Client: What is the target?

Consultant: Ribosome-binding factor A from a Nitrospinota bacterium, possibly just one domain of it.

Target sequence: MLSFKRSERVREMMIEEISDIIRNELKDPRIGFVTVMDADVAHNLRHADIYVSPMGTEEQKKNTIKGITSAAPFIRRLLGQRMKIKFVPEIAFKWDHTAEYSDRINRLLHSIKDKKGPTDDPAGR

Client: My starting design is an 84-residue minibinder: DDEIEALARRFRRIMRNALLDLLAFMRRYARRSAKDGLSAAEQLEFLENMKENFLELAAFLRKRFQREIRRARERRRRRRRRDD

Folding the sequences together gives this model.
């Protein structure tokens, strides 16, 4: 019970702080329109998956993914400063491929990659 | 209902963050446009692309919100039948 509440509070804090960092602290021009959708924080608080949804053309989405992935260590460092906790979970960005207008093509590619392997997906599969 | 209220609060947060993200992206674009001297056609294409991005996000969130509300109502109905 207490672990669940602590994990949920950390989850909410991470969503808000990571959203603000991406919005206001990154200067990489590759980073376009992107929104943090959710976070899954491990029970031991050592790891968190951060679910993000990039928007735009496929090229804009690819550039955003590259920029955010490159910035991940910087984002984690700023997150630690903002959250004022003794340890900061390792973070991994996961990309939401369910955006409606591109779903057919991405769904086909996603299905193929799930069966073949994870490495070609820029969202870090 | 506490579950439905928590779900609504979560989606309000996501929508607020999406609007802030769009605004920040538009401000970054305006600074680059002023510096780089983009043509009127390029500026219009960018604005149309931003409109499409926002509409895509709004549709995505609406679809997920509706799905989660439906699932929550089904769980509530099953609990009521069990209690009867």

Where does it sit?

Consultant: Its two helices cover the target's I31 to D38 loop and strand, nearby M55, and the helix bearing E16 and R23. All structures and binding outcomes here are computational estimates, never measured. Each variant is compared with the template, the best design so far.

Client: Take A to V at position 24 and L to V at position 57. A24 touches target R23; L57, target F33 and M55. Does predicted binding go down?

Consultant: Yes, it goes down. V24 keeps its contact, but V57 trades target F33 for M37, perhaps because valine has less reach. The template stays.

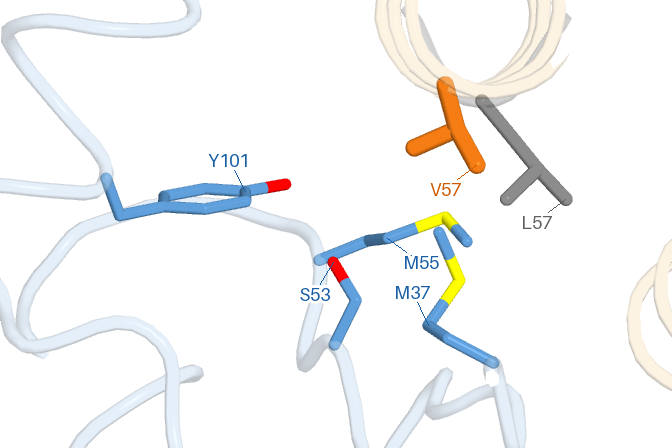
L to V at position 57 near target M37 and M55, with the old side chain gray, the new orange and target residues blue. Here and below, any dashes link polar atoms that lie close in one sampled model; the text goes by what most predictions agree on, which may be fewer bonds.

Client: Are D to S at position 21 and R to H at position 32 expected to increase affinity? D21 salt-bridges target R23, hydrogen-bonds T35 and touches F33; R32 grazes target P29.

Consultant: No; a large decrease is expected, with no reliable pose. Serine cannot form that salt bridge, a plausible cause.

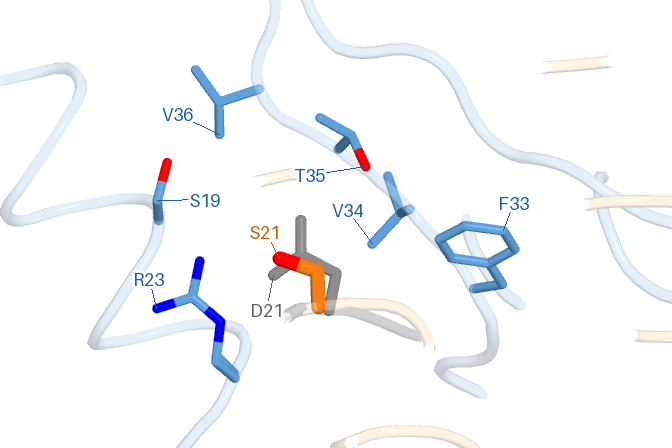
D to S at position 21, near target R23, F33 and T35.

Client: With A to L at position 58 and D to G at position 83, neither in steady target contact, is affinity lost?

Consultant: Yes, predicted affinity falls sharply, and placement becomes uncertain. The contacts don't explain it.

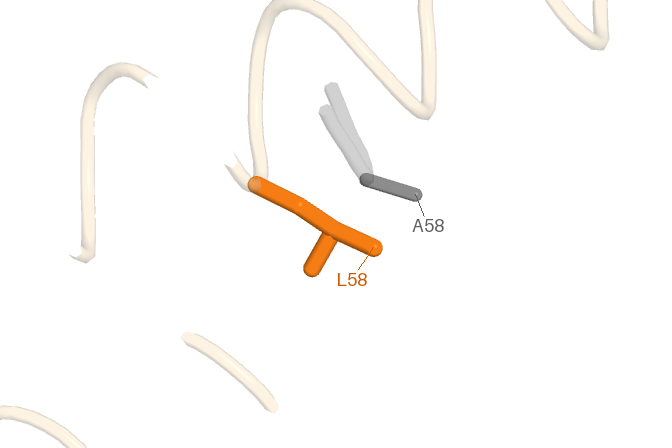
A to L at position 58, with no target residue nearby.

Client: Do I to P at position 14 and R to M at position 28 strengthen binding? I14 rests on target M37; R28 hydrogen-bonds the target backbone at I31 and G32.

Consultant: No, modelled binding gets much weaker, without a dependable pose. Proline may disrupt the first helix, and methionine cannot donate those bonds.

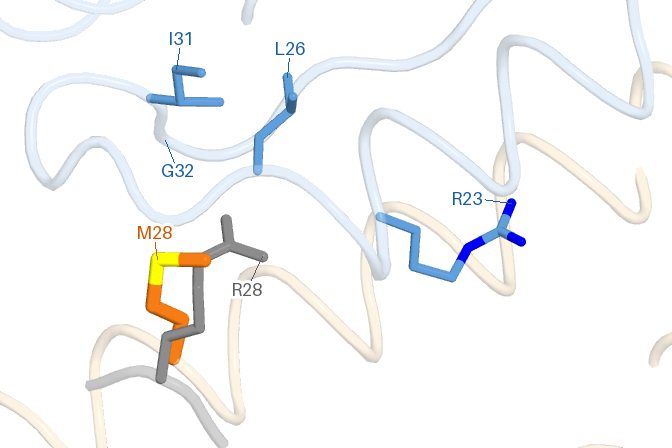
R to M at position 28, near target I31 and G32.

Client: Do N to W at position 17 and D to E at position 21 make a weaker binder? N17 hydrogen-bonds target E16 and R23; D21 pairs with that arginine.

Consultant: Yes, far weaker in prediction, with no settled pose. Glutamate keeps the charge, so its length or tryptophan's bulk may be responsible.

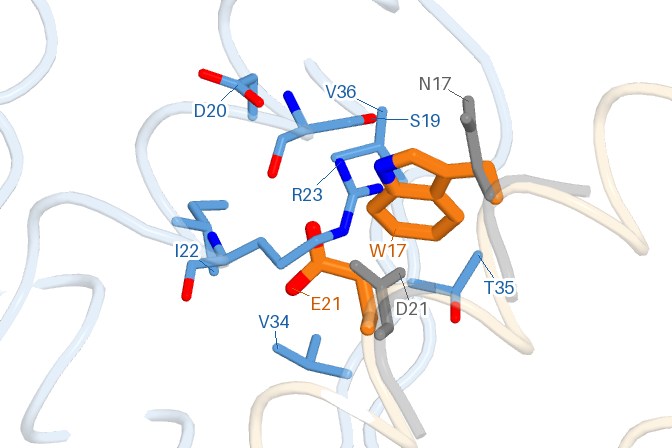
N to W at position 17 and D to E at position 21, near target S19, R23 and T35.

Client: R16 salt-bridges target E16, and L22 touches target F33. After R to H at position 16 and L to H at position 22, does binding drop?

Consultant: Yes, computed binding drops steeply, leaving the pose unclear. Histidine probably replaces both the charge and the hydrophobic packing poorly.

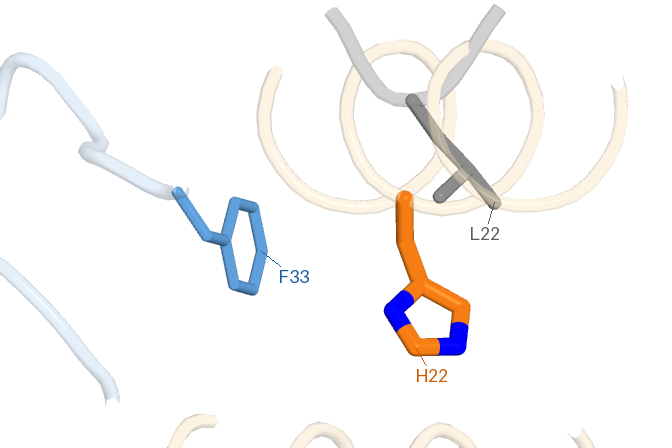
L to H at position 22, near target F33.

Client: Should R to Q at position 16 and R to M at position 28 increase affinity? Those arginines hold target E16 and the I31–G32 backbone, respectively.

Consultant: No; a decrease is expected. The pose shifts and neither new residue makes steady contact, suggesting that at least one arginine helps position the binder.

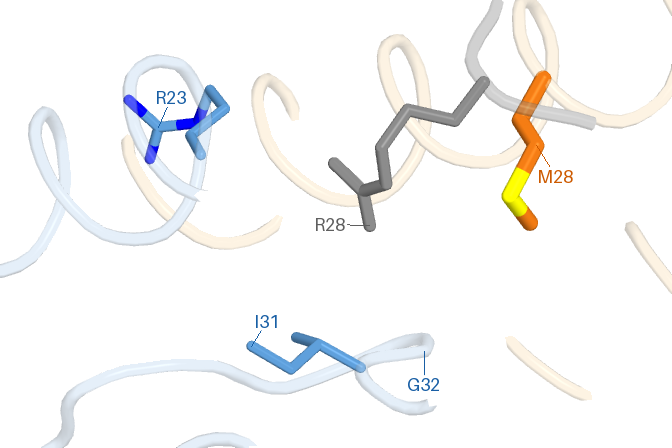
R to M at position 28, near target R23, I31 and G32.

Client: Do R to E at position 13 and L to V at position 57 cost affinity? R13 touches target I15 and salt-bridges E16; L57 covers target F33 and M55.

Consultant: Yes, much predicted affinity is lost, along with any trustworthy pose. Glutamate may repel target E16, compounding valine's shorter reach.

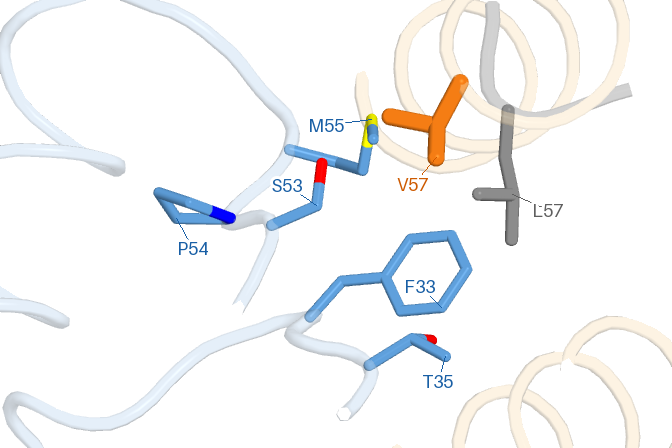
L to V at position 57, near target F33 and M55.

Client: L20 leans on target R23, D21's salt-bridge partner. Do L to H at position 20 and D to N at position 21 strengthen binding?

Consultant: No, modelled binding weakens greatly, and docking is uncertain. Asparagine keeps aspartate's shape without its charge, which may matter, though histidine could contribute.

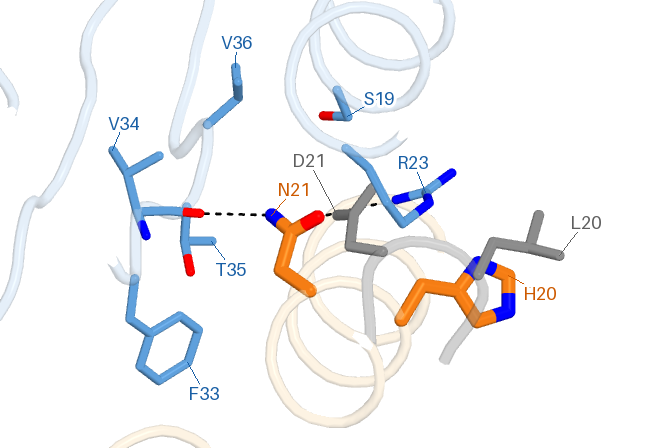
L to H at position 20 and D to N at position 21, near target R23 and T35.

Client: Do D to Y at position 21 and R to H at position 32 make a weaker binder? Again, D21 holds target R23 and T35, while R32 brushes target P29.

Consultant: Yes, much weaker by prediction, with no credible pose. A neutral ring probably fits aspartate's place badly, but the histidine remains a suspect.

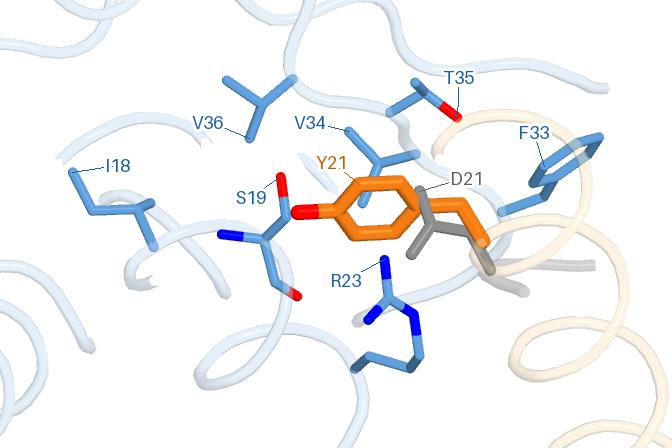
D to Y at position 21, near target R23, F33 and T35.

Client: After M to N at position 50 and F to L at position 60, does binding go down? M50 lacks steady contact; F60 lies against target M37 and T98.

Consultant: No, predicted binding goes up instead, making this the template. N50 skims target F33 and L60 has no steady partner, so contacts leave the gain unexplained.

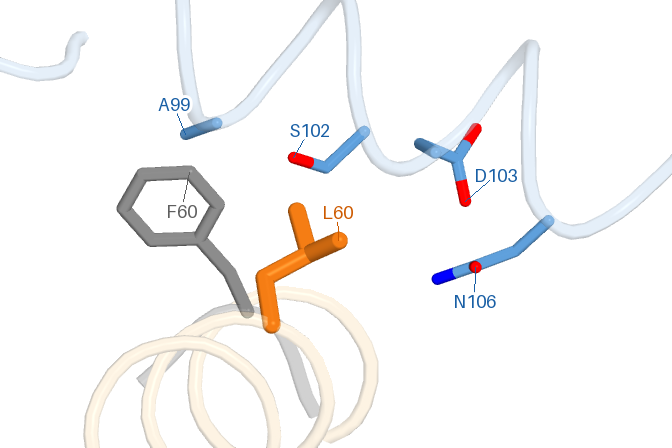
F to L at position 60, near target A99 and D103.

Client: R10 sits near the like-charged target R11, and L20 against target R23. Are R to V at position 10 and L to E at position 20 expected to increase affinity?

Consultant: No; a large decrease is expected. V10 makes no steady contact. E20 salt-bridges target R23, but the pose shifts, and packing on target T35, F33 and M55 thins, possibly outweighing that bridge.

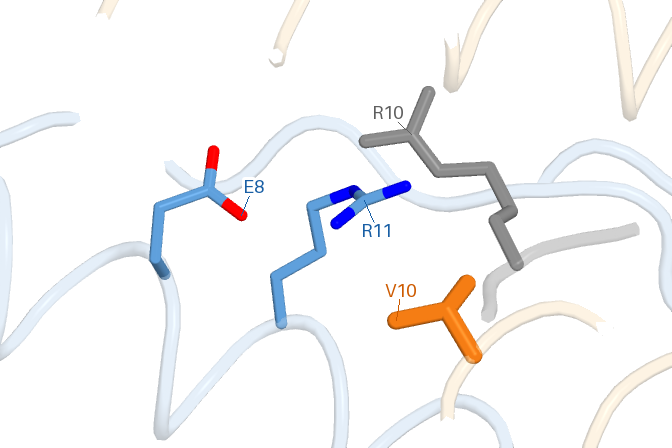
R to V at position 10, near target E8 and R11.

Client: With A to Y at position 18 and E to D at position 56, is affinity lost? A18 meets target T35; E56, target M55.

Consultant: Yes, computed affinity falls heavily, and no clear pose emerges. Tyrosine may be too large for alanine's space.

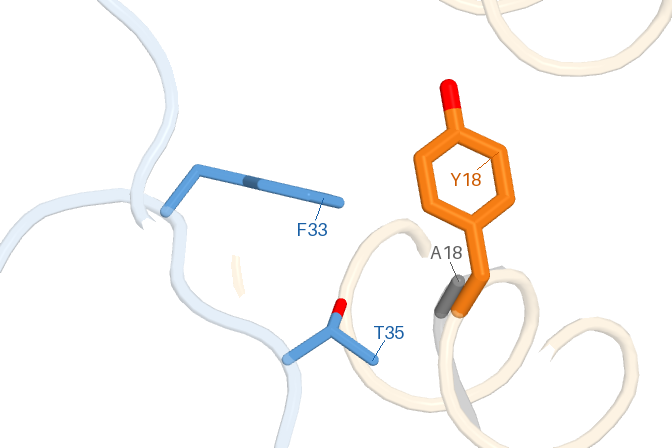
A to Y at position 18, near target F33 and T35.

Client: Do R to Q at position 13 and F to D at position 25 strengthen binding? R13 salt-bridges target E12 and E16; F25 covers target G32 and F33.

Consultant: No, predicted binding stays about the same, so the template stands. Q13 hydrogen-bonds target E16 and the E12 backbone, and D25 still touches target F33. A new bridge from binder R9 to target E12 may compensate.

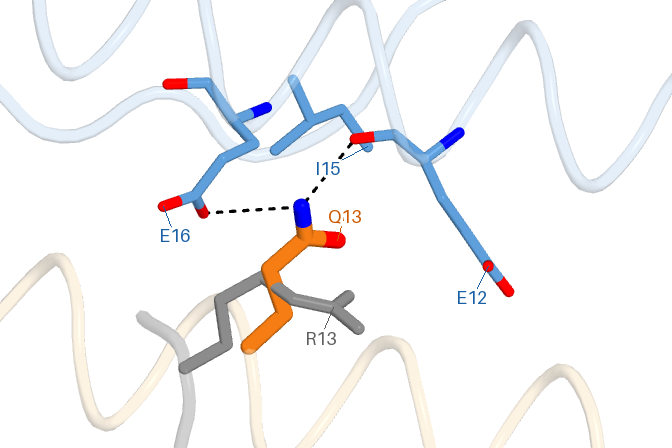
R to Q at position 13, near target E12, I15 and E16.

Client: Do N to Y at position 50 and E to Y at position 56 make a weaker binder? N50 grazes target F33; E56 touches target M55.

Consultant: Yes, weaker as modelled. Y50 packs against target F33 and hydrogen-bonds Q60, while Y56 only brushes target I105. The pose shifts, and binder N53 and L57 leave F33, perhaps displaced by the added bulk.

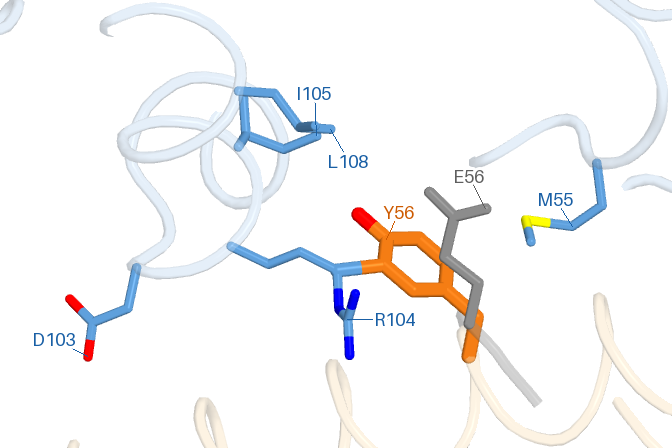
E to Y at position 56, near target M55 and I105.

Client: After F to Y at position 25 and A to R at position 59, does binding decline? F25 lies on target G32 and F33; A59 has no steady partner.

Consultant: No, computed binding rises, and this becomes the template. Y25 keeps both contacts, and R59 makes no steady ones. Binder L57 gains target M37 and binder R64 gains target D38, so the benefit may be indirect.

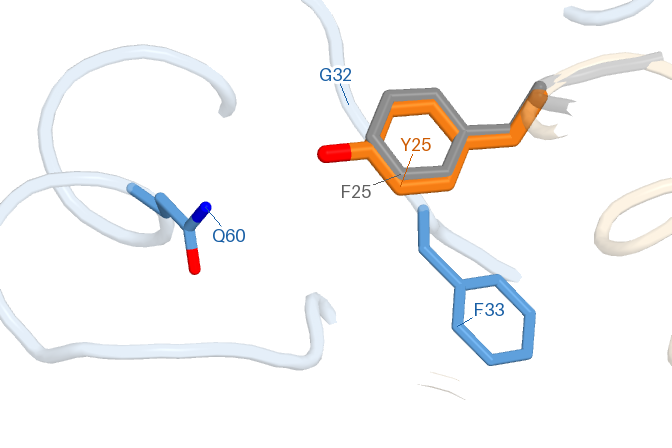
F to Y at position 25, near target G32, F33 and Q60.

Client: Should D to E at position 36 and L to I at position 61 increase affinity? D36 lacks steady contact; L61 touches target M37.

Consultant: Yes, an increase is expected, and both carry forward. E36 stays off the target and I61 keeps target M37. Binder D21 packs closer to target T35 while binder L57 leaves M37, suggesting subtle reseating that neither substitution can claim alone.

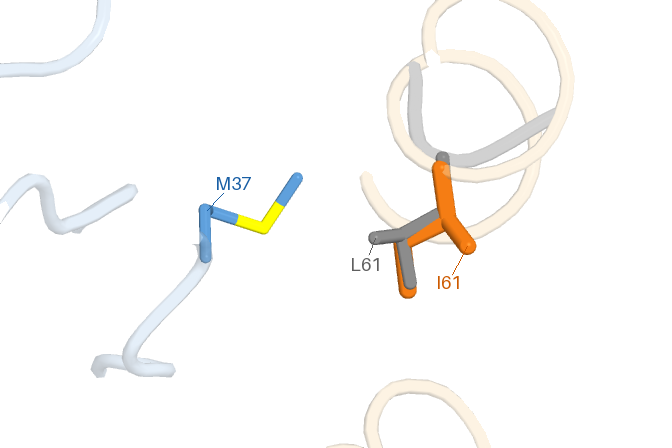
L to I at position 61, near target M37.

Client: Do D to W at position 21 and R to L at position 79 cost affinity? D21 engages target R23 and F33 through T35; R79 has no steady partner.

Consultant: Yes, predicted affinity drops sharply, with no convincing pose. Tryptophan probably crowds the site while removing the salt bridge.

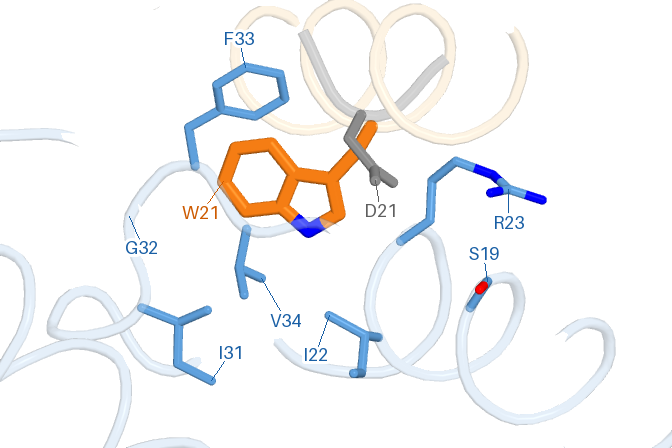
D to W at position 21, near target R23, F33 and V34.

Client: Which design is best overall?

Consultant: The template carrying Y25, E36, N50, R59, L60 and I61. It is predicted to bind far better than the start, with a confidently modelled interface.

Final sequence: DDEIEALARRFRRIMRNALLDLLAYMRRYARRSAKEGLSAAEQLEFLENNKENFLELARLIRKRFQREIRRARERRRRRRRRDD

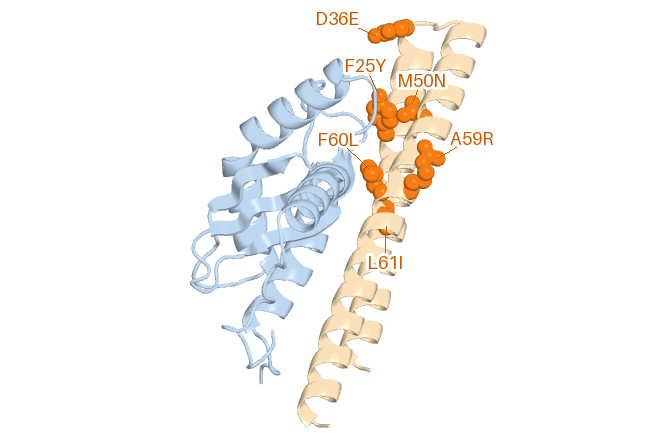
The final complex, target pale blue and binder pale orange, with changed side chains as orange spheres.

Client: What does this target want from a binder?

Consultant: The predictions favor aspartate at binder position 21, engaging target R23 and T35. Every variant replacing it fares far worse, though each carries another substitution. They also favor hydrophobic packing: binder L22, Y25 and L57 on target F33, L57 on M55, and binder I14 and I61 on target M37.

Around that, they favor binder R28 at the target's loop backbone, binder R64 facing target D38 and D96, and hydrogen-bond donors at 13 and 17 facing target E16. Keep position 18 small, and avoid proline at 14, acid at 13, valine at 57 and tyrosines at 50 and 56 together. These cautions all come from paired substitutions, so individual blame remains uncertain.